The surface we are looking at is almost entirely helical: two stretches of the target chain, rich in charged side chains, with a few nonpolar ones among them. It belongs to 5-carboxymethyl-2-hydroxymuconate isomerase from Acinetobacter, and the binder covering it is a nanobody of 117 residues. Every structure and binding effect here is computed, not measured.

Here is the target: MPHIHLEYSDQLQALEMKPLLSRINRTLVENGLFGNASDIKSRAICQQDYVIGLDESAQAYVHAKISILKGRSTALKQEISRTVLEVLQDYLPPQNELTLQLCVEILEMDPDIYSKAIIHP

And here is the starting nanobody: QLQLVESGGGLVQAGGSMRLSCAASGSSTSKSMGWHRQAPGKQRELVAAIILGFLIYDDSVKGRFTISRDNTKNTVYLQMNSLKVEDTAVYYCARPGKSPYGFYRYWGQGTQVTVSS

Structure prediction before any mutation:
């Protein structure tokens, strides 16, 4: 059930996002934060139409939205968000003349209205 | 190779205090470390952590436990005050290890904390 959306500004379009998504998923599993790796669905979306603040300085962003079912403790949600932030900081080195904002957000889904099915071959 | 050594566990009366230590060795200096515990018949659960300088506490220990770090000794501490019988568990130090493919969690051997009434 975890869904991970990375949204990022196009100054970063030259970066390989699949390796970043793989590092996020592997890190979450290897740290015991999710039990089943095949349930994690991660994607990245480059954005071309954005404004950061008042558009007065060179800035870029990566925003990770992590959608999980309700029921985890606050401490566990903090661990997930901070762990993903650490992966982002490690993967995305400082950029010359560009301020990079890295943001990670936990979003909770109600299990009574979340639906999933698996179609086997 | 990263090695983690816990110390400071033992037997303590309810209401008492105890300090756990976790010394890390190896070439990696991590700004993230944490404490987990496992009570008999239960799953290992997070107690407290420092991740990128952020302090995280489980609700069951907030106000009673304090995590801190001594960077000069590459050591993290868990100060446990107002201990309860429910705090009885094996306490494990955990630290991320870095690889080209992400971060892995390394565990210490664990130290027993027993709180008697």
């Amino acid at each position: 059930m975890p869904h991970i959306h990375l949204e990022y500004s196009d100054q970063l379009q030259a970066l390989e996002m699949k390796p970043l998504l793989s590092r996020i998923n592997r890190t979450l599993v290897e740290n015991g934060l999710f039990g089943n790796a095949s349930d994690i669905k991660s994607r990245a979306i480059c954005q071309q139409d954005y404004v950061i603040g008042l558009d007065e300085s060179a800035q870029a962003y990566v925003h990770a939205k992590i959608s999980i079912l309700k029921g985890r403790s606050t401490a566990l949600k903090q661990e997930i968000s901070r762990t993903v932030l650490e992966v982002l900081q490690d993967y995305l080195p400082p950029q010359n003349e560009l301020t990079l904002q890295l943001c990670v957000e936990i979003l909770e889904m109600d299990p009574d209205i979340y639906s999933k099915a698996i179609i086997h071959p | 190779q990263l090695q983690l050594v816990e110390s400071g566990g033992g037997l303590v009366q309810a209401g008492g205090s105890m300090r756990l230590s976790c010394a890390a060795s190896g070439s990696s200096t991590s700004k993230s470390m944490g404490w987990h515990r496992q009570a008999p018949g239960k799953q290992r659960e997070l107690v407290a952590a420092i991740i990128l300088g952020f302090l995280i506490y489980d609700d069951s220990v907030k106000g009673r436990f304090t995590i801190s770090r001594d960077n000069t000794k590459n050591t993290v501490y868990l100060q446990m005050n107002s201990l309860k019988v429910e705090d009885t568990a094996v306490y494990y130090c955990a630290r991320p290890g870095k690889s080209p493919y992400g971060f892995y969690r390394y565990w210490g051997q664990g130290t027993q904390v027993t709180v008697s009434s």

Numbering runs sequentially along each chain, with no antibody scheme. At the start, the binder's CDR2 lies along the target stretch from A75 to E86, helped by framework residue L46. CDR1 reaches target E86, and CDR3 spans both stretches, from R23 and N31 across to E79 and D90. A script chooses the mutations, and each trial is compared with the best design so far, which we call the parent sequence.

## Trial 1: L52→F

Judged against the parent sequence, the L52→F variant's predicted hold on the target is far looser. This CDR2 leucine rests against target L85 and E86, and with phenylalanine the binder can no longer be placed reliably. Perhaps a larger, rigid ring fits poorly against the helix. We keep leucine.

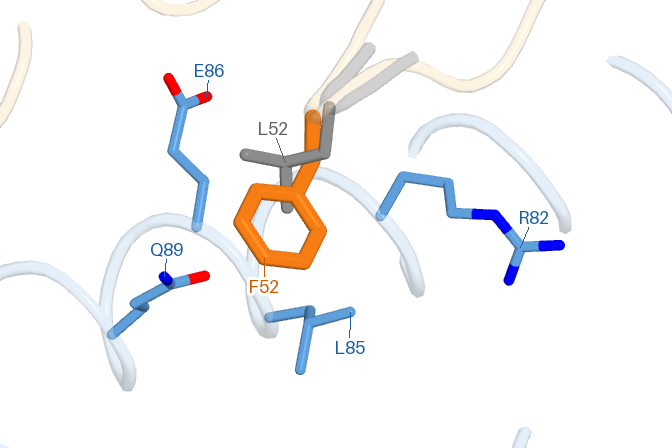
L52→F beside target R82, L85, E86 and Q89, with the old side chain gray, the new one orange and target residues blue. Throughout, dashed lines are the polar contacts of just the one model drawn; the discussion ignores those that don't recur across predictions.

## Trial 2: I56→L/F103→S/R105→Y

Carrying I56→L/F103→S/R105→Y, the nanobody is predicted to be a much weaker binder. In the parent sequence, I56 lies against target A75, Q78 and E79. F103 spans target T27, E86, V87 and D90, while R105 hydrogen-bonds to target N31 and forms a salt bridge with E79. The variant has no dependable binding mode. Losing the ring at 103 or the charge at 105 could explain that, but we cannot separate the three mutations.

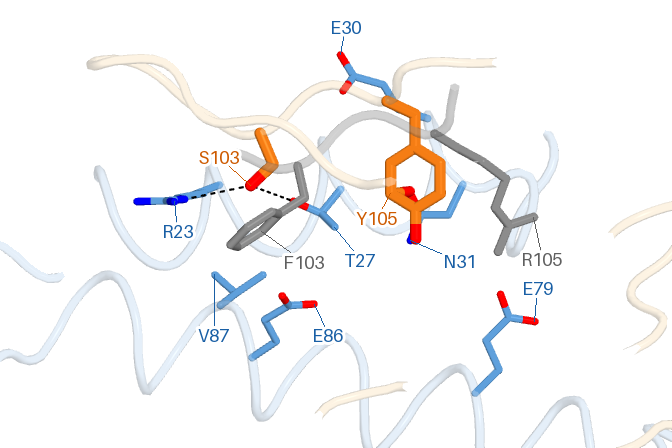
F103→S/R105→Y among target T27, N31, E79, E86 and V87.

## Trial 3: I51→V

With I51→V in place, the modelled engagement of the target is far worse. The CDR2 isoleucine leans on target E79 and R82, whose carbon stems offer nonpolar surface. Valine is just one carbon smaller, yet no convincing complex emerges, suggesting that the extra reach matters.

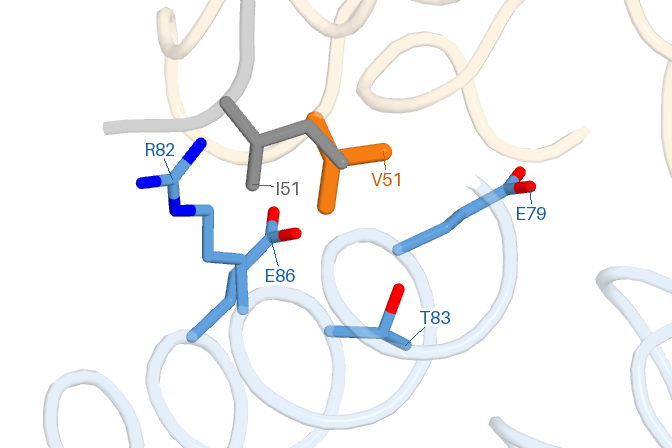
I51→V near target E79, R82, T83 and E86.

## Trial 4: G102→R

Following G102→R, the complex is predicted to be much less stable. This CDR3 glycine only grazes target R23 and T27, and with arginine the binder's placement becomes uncertain. The loop may lack room for a side chain here, or need a backbone shape that glycine adopts easily.

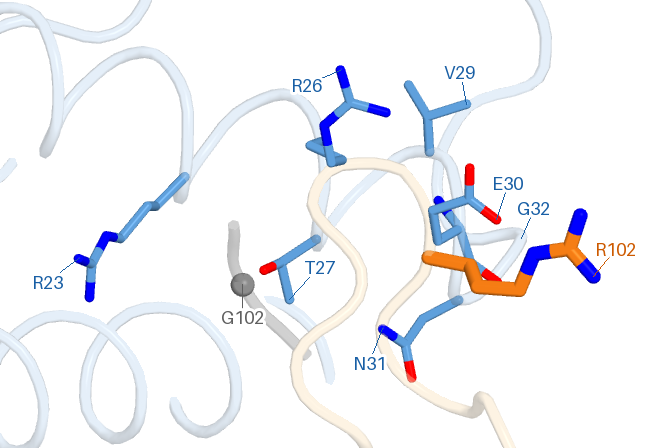
G102→R, overlaid on the parent's pose, near target R23, R26, T27 and E30.

## Trial 5: G97→S/Y101→D/Y104→K

For G97→S/Y101→D/Y104→K, the computed verdict is strongly beneficial. Within CDR3, Y101 only brushes target R23 and R26, whereas D101 lies against R26 and forms a salt bridge with it. Position 97 has no lasting target contact either way, and K104 sits more loosely on target E30 than tyrosine does. Elsewhere, binder L52 picks up target Q89, while F103 loses its packing on target T27 and its backbone hydrogen bond to N31. The new charge pair is a plausible source of the gain, though it isn't isolated. All three mutations enter the parent sequence.

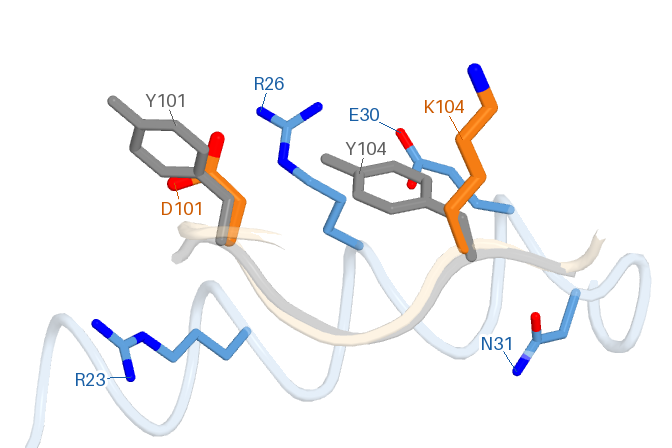
Y101→D/Y104→K facing target R23, R26, E30 and N31.

## Trial 6: S99→A/D101→V/F103→L

From what the model says, S99→A/D101→V/F103→L likely diminishes binding a great deal. V101 touches target R23 and R26 but cannot form the salt bridge, and L103 lacks the ring's contact with target D90. A99 adds only a faint touch on target R23, which loses its backbone hydrogen bond with binder P100. These losses may add up, and we keep none of the mutations.

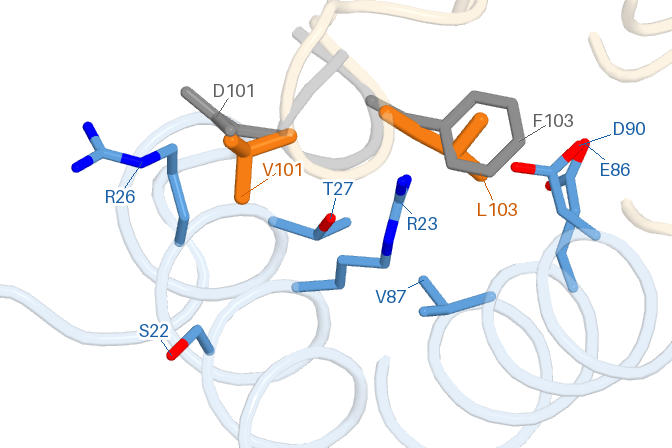
D101→V/F103→L with target R23, R26, T27, E86, V87 and D90.

## Trial 7: K104→Y

Against the parent sequence, the K104→Y variant has a firmer predicted hold. Lysine skims target E30 and N31, while the restored tyrosine settles against R26 and E30. Binder F103 also regains its packing on target T27 and its backbone hydrogen bond to N31, so the broad ring may help seat the loop. Tyrosine goes forward, and the gain in trial 5 now appears to belong to S97, D101 or both.

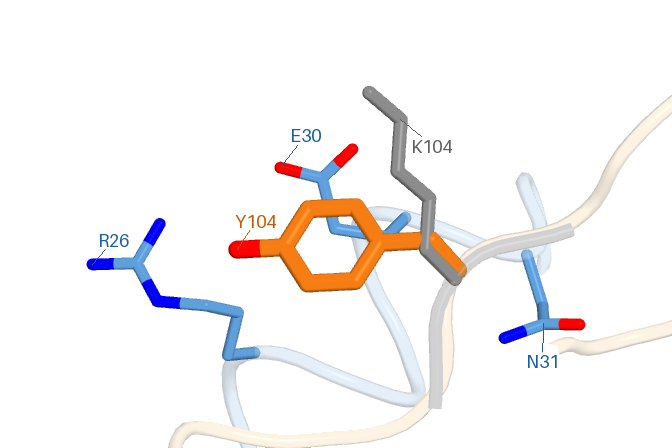
K104→Y beside target R26, E30 and N31.

## Trial 8: D101→W/F103→H/R105→T

Carrying D101→W/F103→H/R105→T, the nanobody is expected to bind far more weakly. These mutations remove the charged partners of target R26 and E79, and put a smaller, polar ring at the position facing target V87. No reliable complex is found, so we cannot tell which loss matters most.

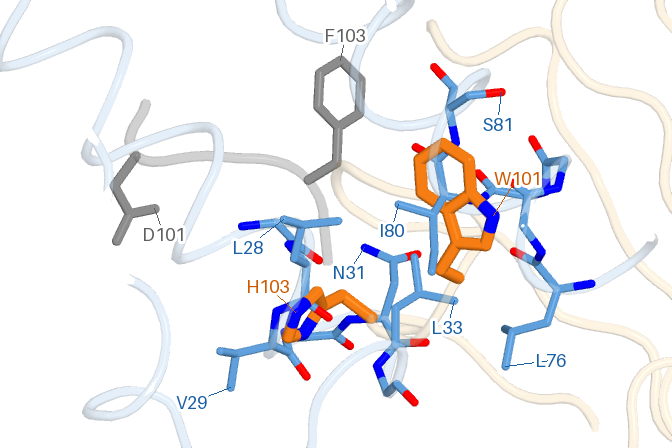
D101→W/F103→H, overlaid on the parent's pose, with target T27 to L33 and L76 to S81.

## Trial 9: S32→H/L52→R/F103→Y

With S32→H/L52→R/F103→Y in place, the target is engaged far worse in the prediction. New polar links do form: H32 in CDR1 trades a hydrogen bond with target E86 for one with E79, and both R52 and Y103 bond to target D90. But position 52 leaves target L85, and the ring at 103 no longer rests on target E86 and D90. Binder S30 also loses its hydrogen bond to E86, and binder K98 its packing against D90. Apparently the added bonds don't repay what they displace.

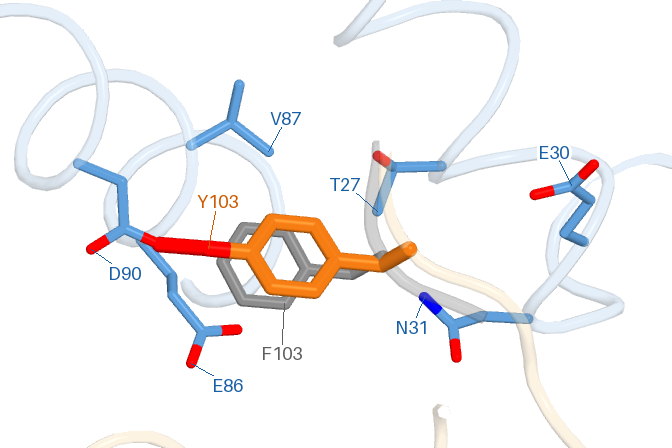
F103→Y among target T27, N31, E86, V87 and D90.

## Trial 10: Y104→N

Following Y104→N, the modelled complex is less stable. Asparagine hardly reaches target E30 and leaves R26 altogether, although binder R105 gains a hydrogen bond to target N31. As with lysine, the cost seems to come from losing the ring's packing, so tyrosine stays.

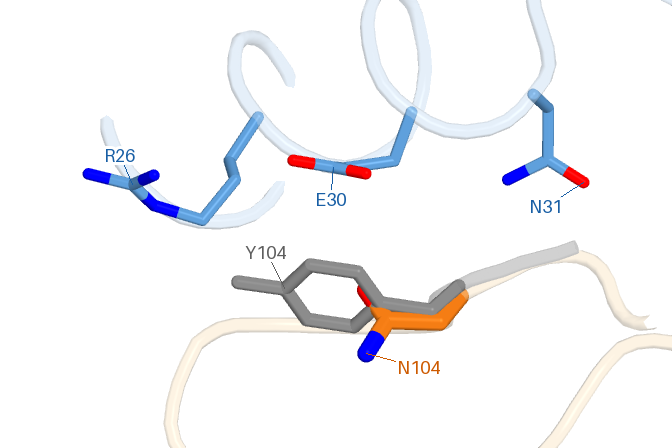
Y104→N beside target R26, E30 and N31.

## Trial 11: F54→N

The computed verdict on F54→N is strongly detrimental. Both versions of this CDR2 residue touch target R82, and binder R105 even adds a hydrogen bond to target N31, so the contacts don't explain the drop. One possibility is that an aromatic face covers arginine better than a small amide can.

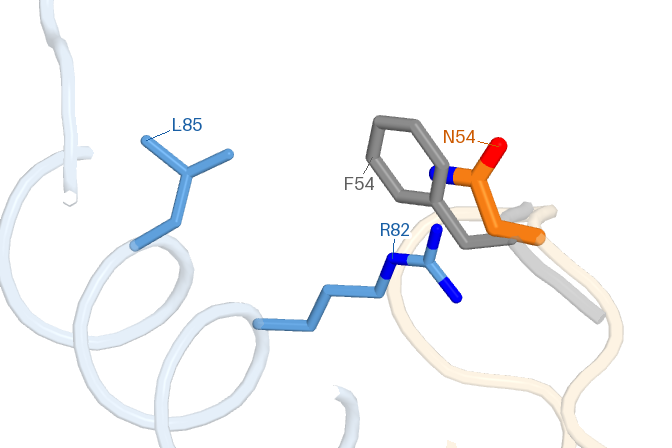
F54→N next to target R82 and L85.

## Trial 12: D101→E/F103→L/Y104→I

According to the model, D101→E/F103→L/Y104→I likely has little effect on binding. E101 touches target R26 without a salt bridge, and I104 only grazes target E30. L103 loses target D90 but keeps T27, E86, V87 and both backbone hydrogen bonds, while binder R105 gains a hydrogen bond to target N31. Why the losses cost so little is unclear, but in this combination neither the R26 salt bridge nor the two rings seem indispensable. The parent sequence stands.

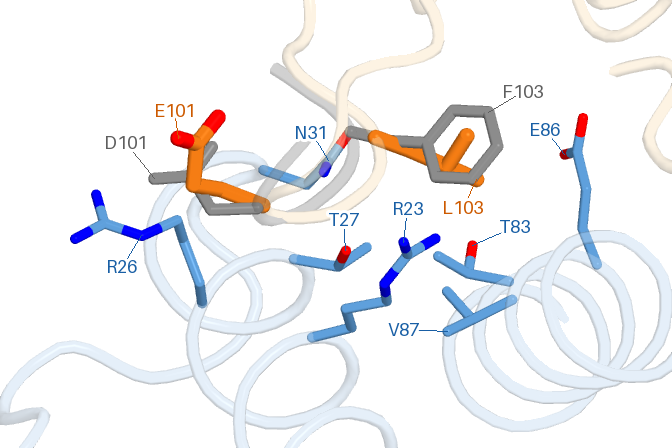
D101→E/F103→L with target R26, T27, N31, E86 and V87.

## Trial 13: Y57→H

Judged against the parent sequence, the Y57→H variant's predicted hold is neither firmer nor looser. Either ring makes only glancing contact with target A75, as we might expect at the rim of the interface. We retain tyrosine.

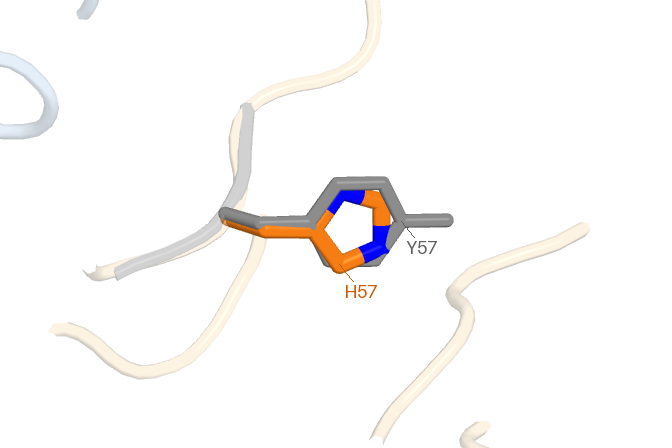
Y57→H, with no target residue close enough to be drawn.

## Trial 14: S97→R/D101→V/Y104→K

Carrying S97→R/D101→V/Y104→K, the nanobody is predicted to be a weaker binder. R97 finds no steady partner, V101 touches target R26 without pairing charges, and K104 gives up tyrosine's packing on target R26 and E30. Binder F103 again loses its backbone hydrogen bond to target N31. Given trial 7, the lysine alone might account for the decline.

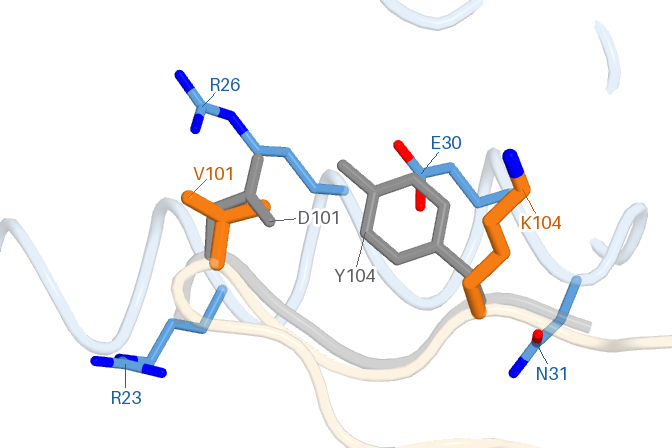
D101→V/Y104→K facing target R23, R26, E30 and N31.

## Trial 15: S30→K/I51→T/F103→L

With S30→K/I51→T/F103→L in place, predicted engagement is far worse, and the binder has no trustworthy placement. In the parent sequence, S30 hydrogen-bonds to target E86, I51 rests on target E79 and R82, and F103 spans both stretches. Since trial 12 tolerates L103 and trial 3 suffers from shortening I51, threonine is a reasonable suspect, though the others may contribute.

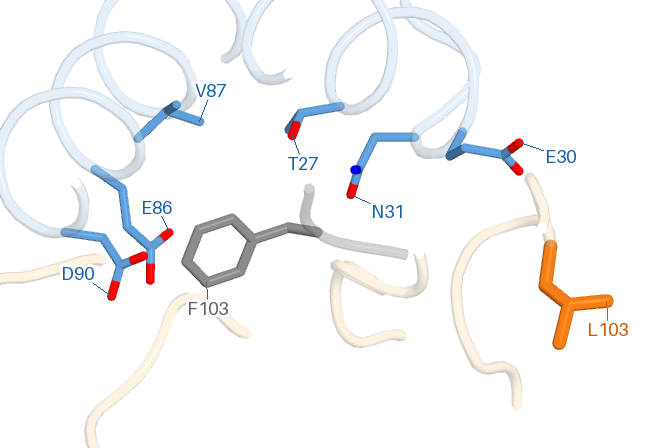
F103→L, overlaid on the parent's pose, among target T27, N31, E86, V87 and D90.

## Trial 16: G102→T

Following G102→T, the computed complex is much less stable. Glycine's light touch on target R23 and T27 gives way to no well-defined arrangement. Threonine is small and neutral, yet fares like arginine, which points toward space or backbone shape more than charge.

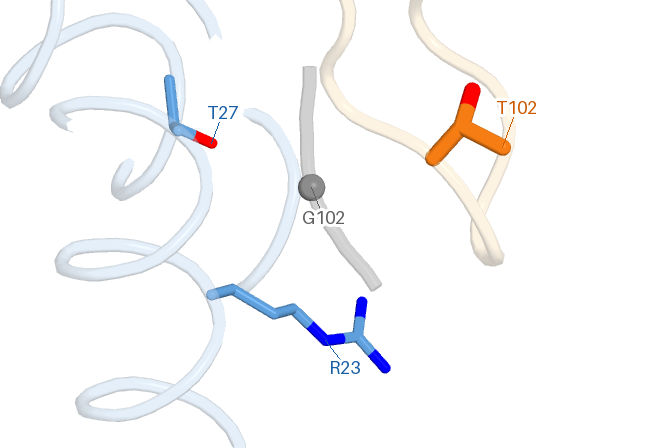
G102→T, overlaid on the parent's pose, near target R23 and T27.

## Trial 17: P96→N

For P96→N, the predicted verdict is beneficial. Proline, near the base of CDR3, scarcely meets target N31 and E86, and its side chain cannot form hydrogen bonds. Asparagine makes one to N31. Binder R105 adds another to that same residue, and binder K31 gains a backbone hydrogen bond to target E86. The amide seems to complete a polar network, and it joins the parent sequence.

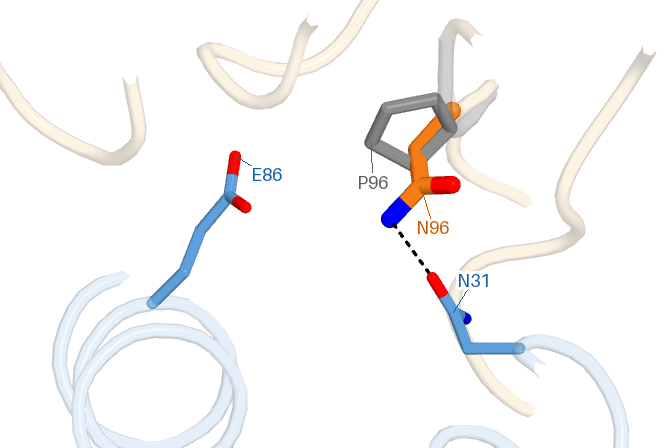
P96→N with target N31 and E86.

## Trial 18: D58→F

From what the model says, D58→F likely leaves binding about the same. Aspartate and phenylalanine both merely skim target S73 and A75, so this end of CDR2 is probably too peripheral for its chemistry to matter much. Aspartate stays.

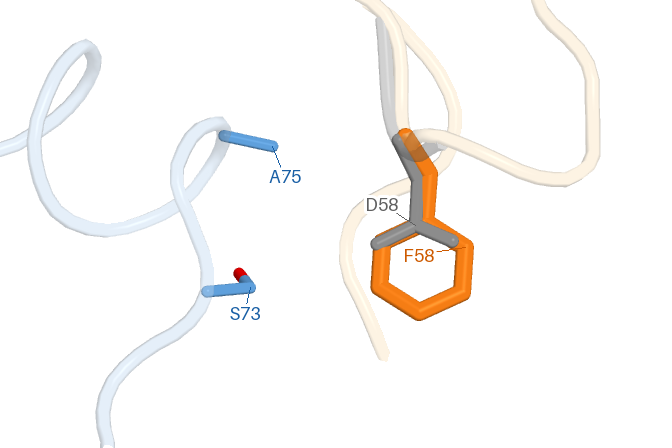
D58→F near target S73 and A75.

## Trial 19: S32→K

Compared with the parent sequence, the S32→K variant has a far looser predicted hold. By now this CDR1 serine only brushes target E86, yet with lysine no credible complex forms, despite the acidic target residues nearby. Crowding is a possible reason, and would also fit the histidine variant in trial 9.

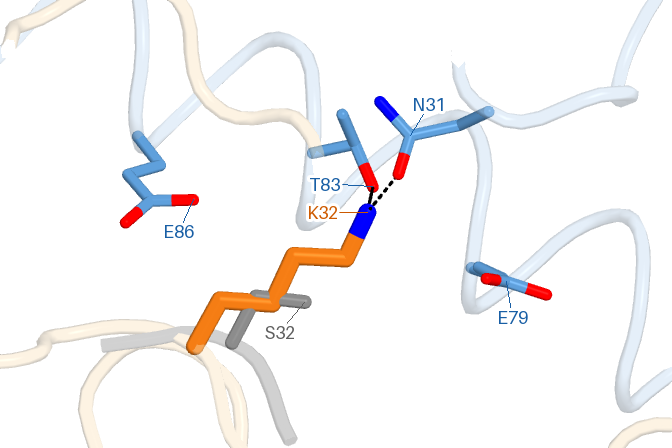
S32→K among target N31, E79, T83 and E86.

The best design overall comes from trial 17. It carries P96→N/G97→S/Y101→D and is predicted to bind far better than the start, with a confidently modelled interface.

Here is its sequence: QLQLVESGGGLVQAGGSMRLSCAASGSSTSKSMGWHRQAPGKQRELVAAIILGFLIYDDSVKGRFTISRDNTKNTVYLQMNSLKVEDTAVYYCARNSKSPDGFYRYWGQGTQVTVSS

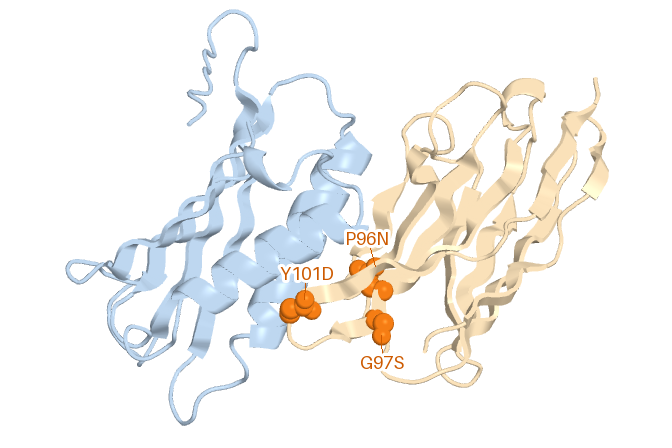
The whole final complex, with the target pale blue, the binder pale orange and the side chains that differ from the start as orange spheres.

So what does this target want? In CDR2, the predictions favor closely fitted nonpolar side chains along the target helix from A75 to Q89: binder I51, L52 and F54, each supported by a single mutation, with I56 and framework L46 alongside. In CDR3, they favor a hydrophobic residue at 103 between target T27 and V87, either phenylalanine or, in one combination, leucine. Tyrosine at 104 suits target R26 and E30 better than lysine or asparagine does.

Around that packing, they favor matched polar partners: binder N96 and R105 for target N31, and binder S30 and the K31 backbone for target E86. Binder D101, K98 and R105 form salt bridges with target R26, D90 and E79 respectively, though none of these is tested alone.

The predictions argue against replacing binder G102, putting a long side chain at 32, shortening I51, enlarging L52, removing the ring at 54, or giving up packing for extra polar bonds. Binder positions 57 and 58 tolerate the changes tried, with no predicted gain.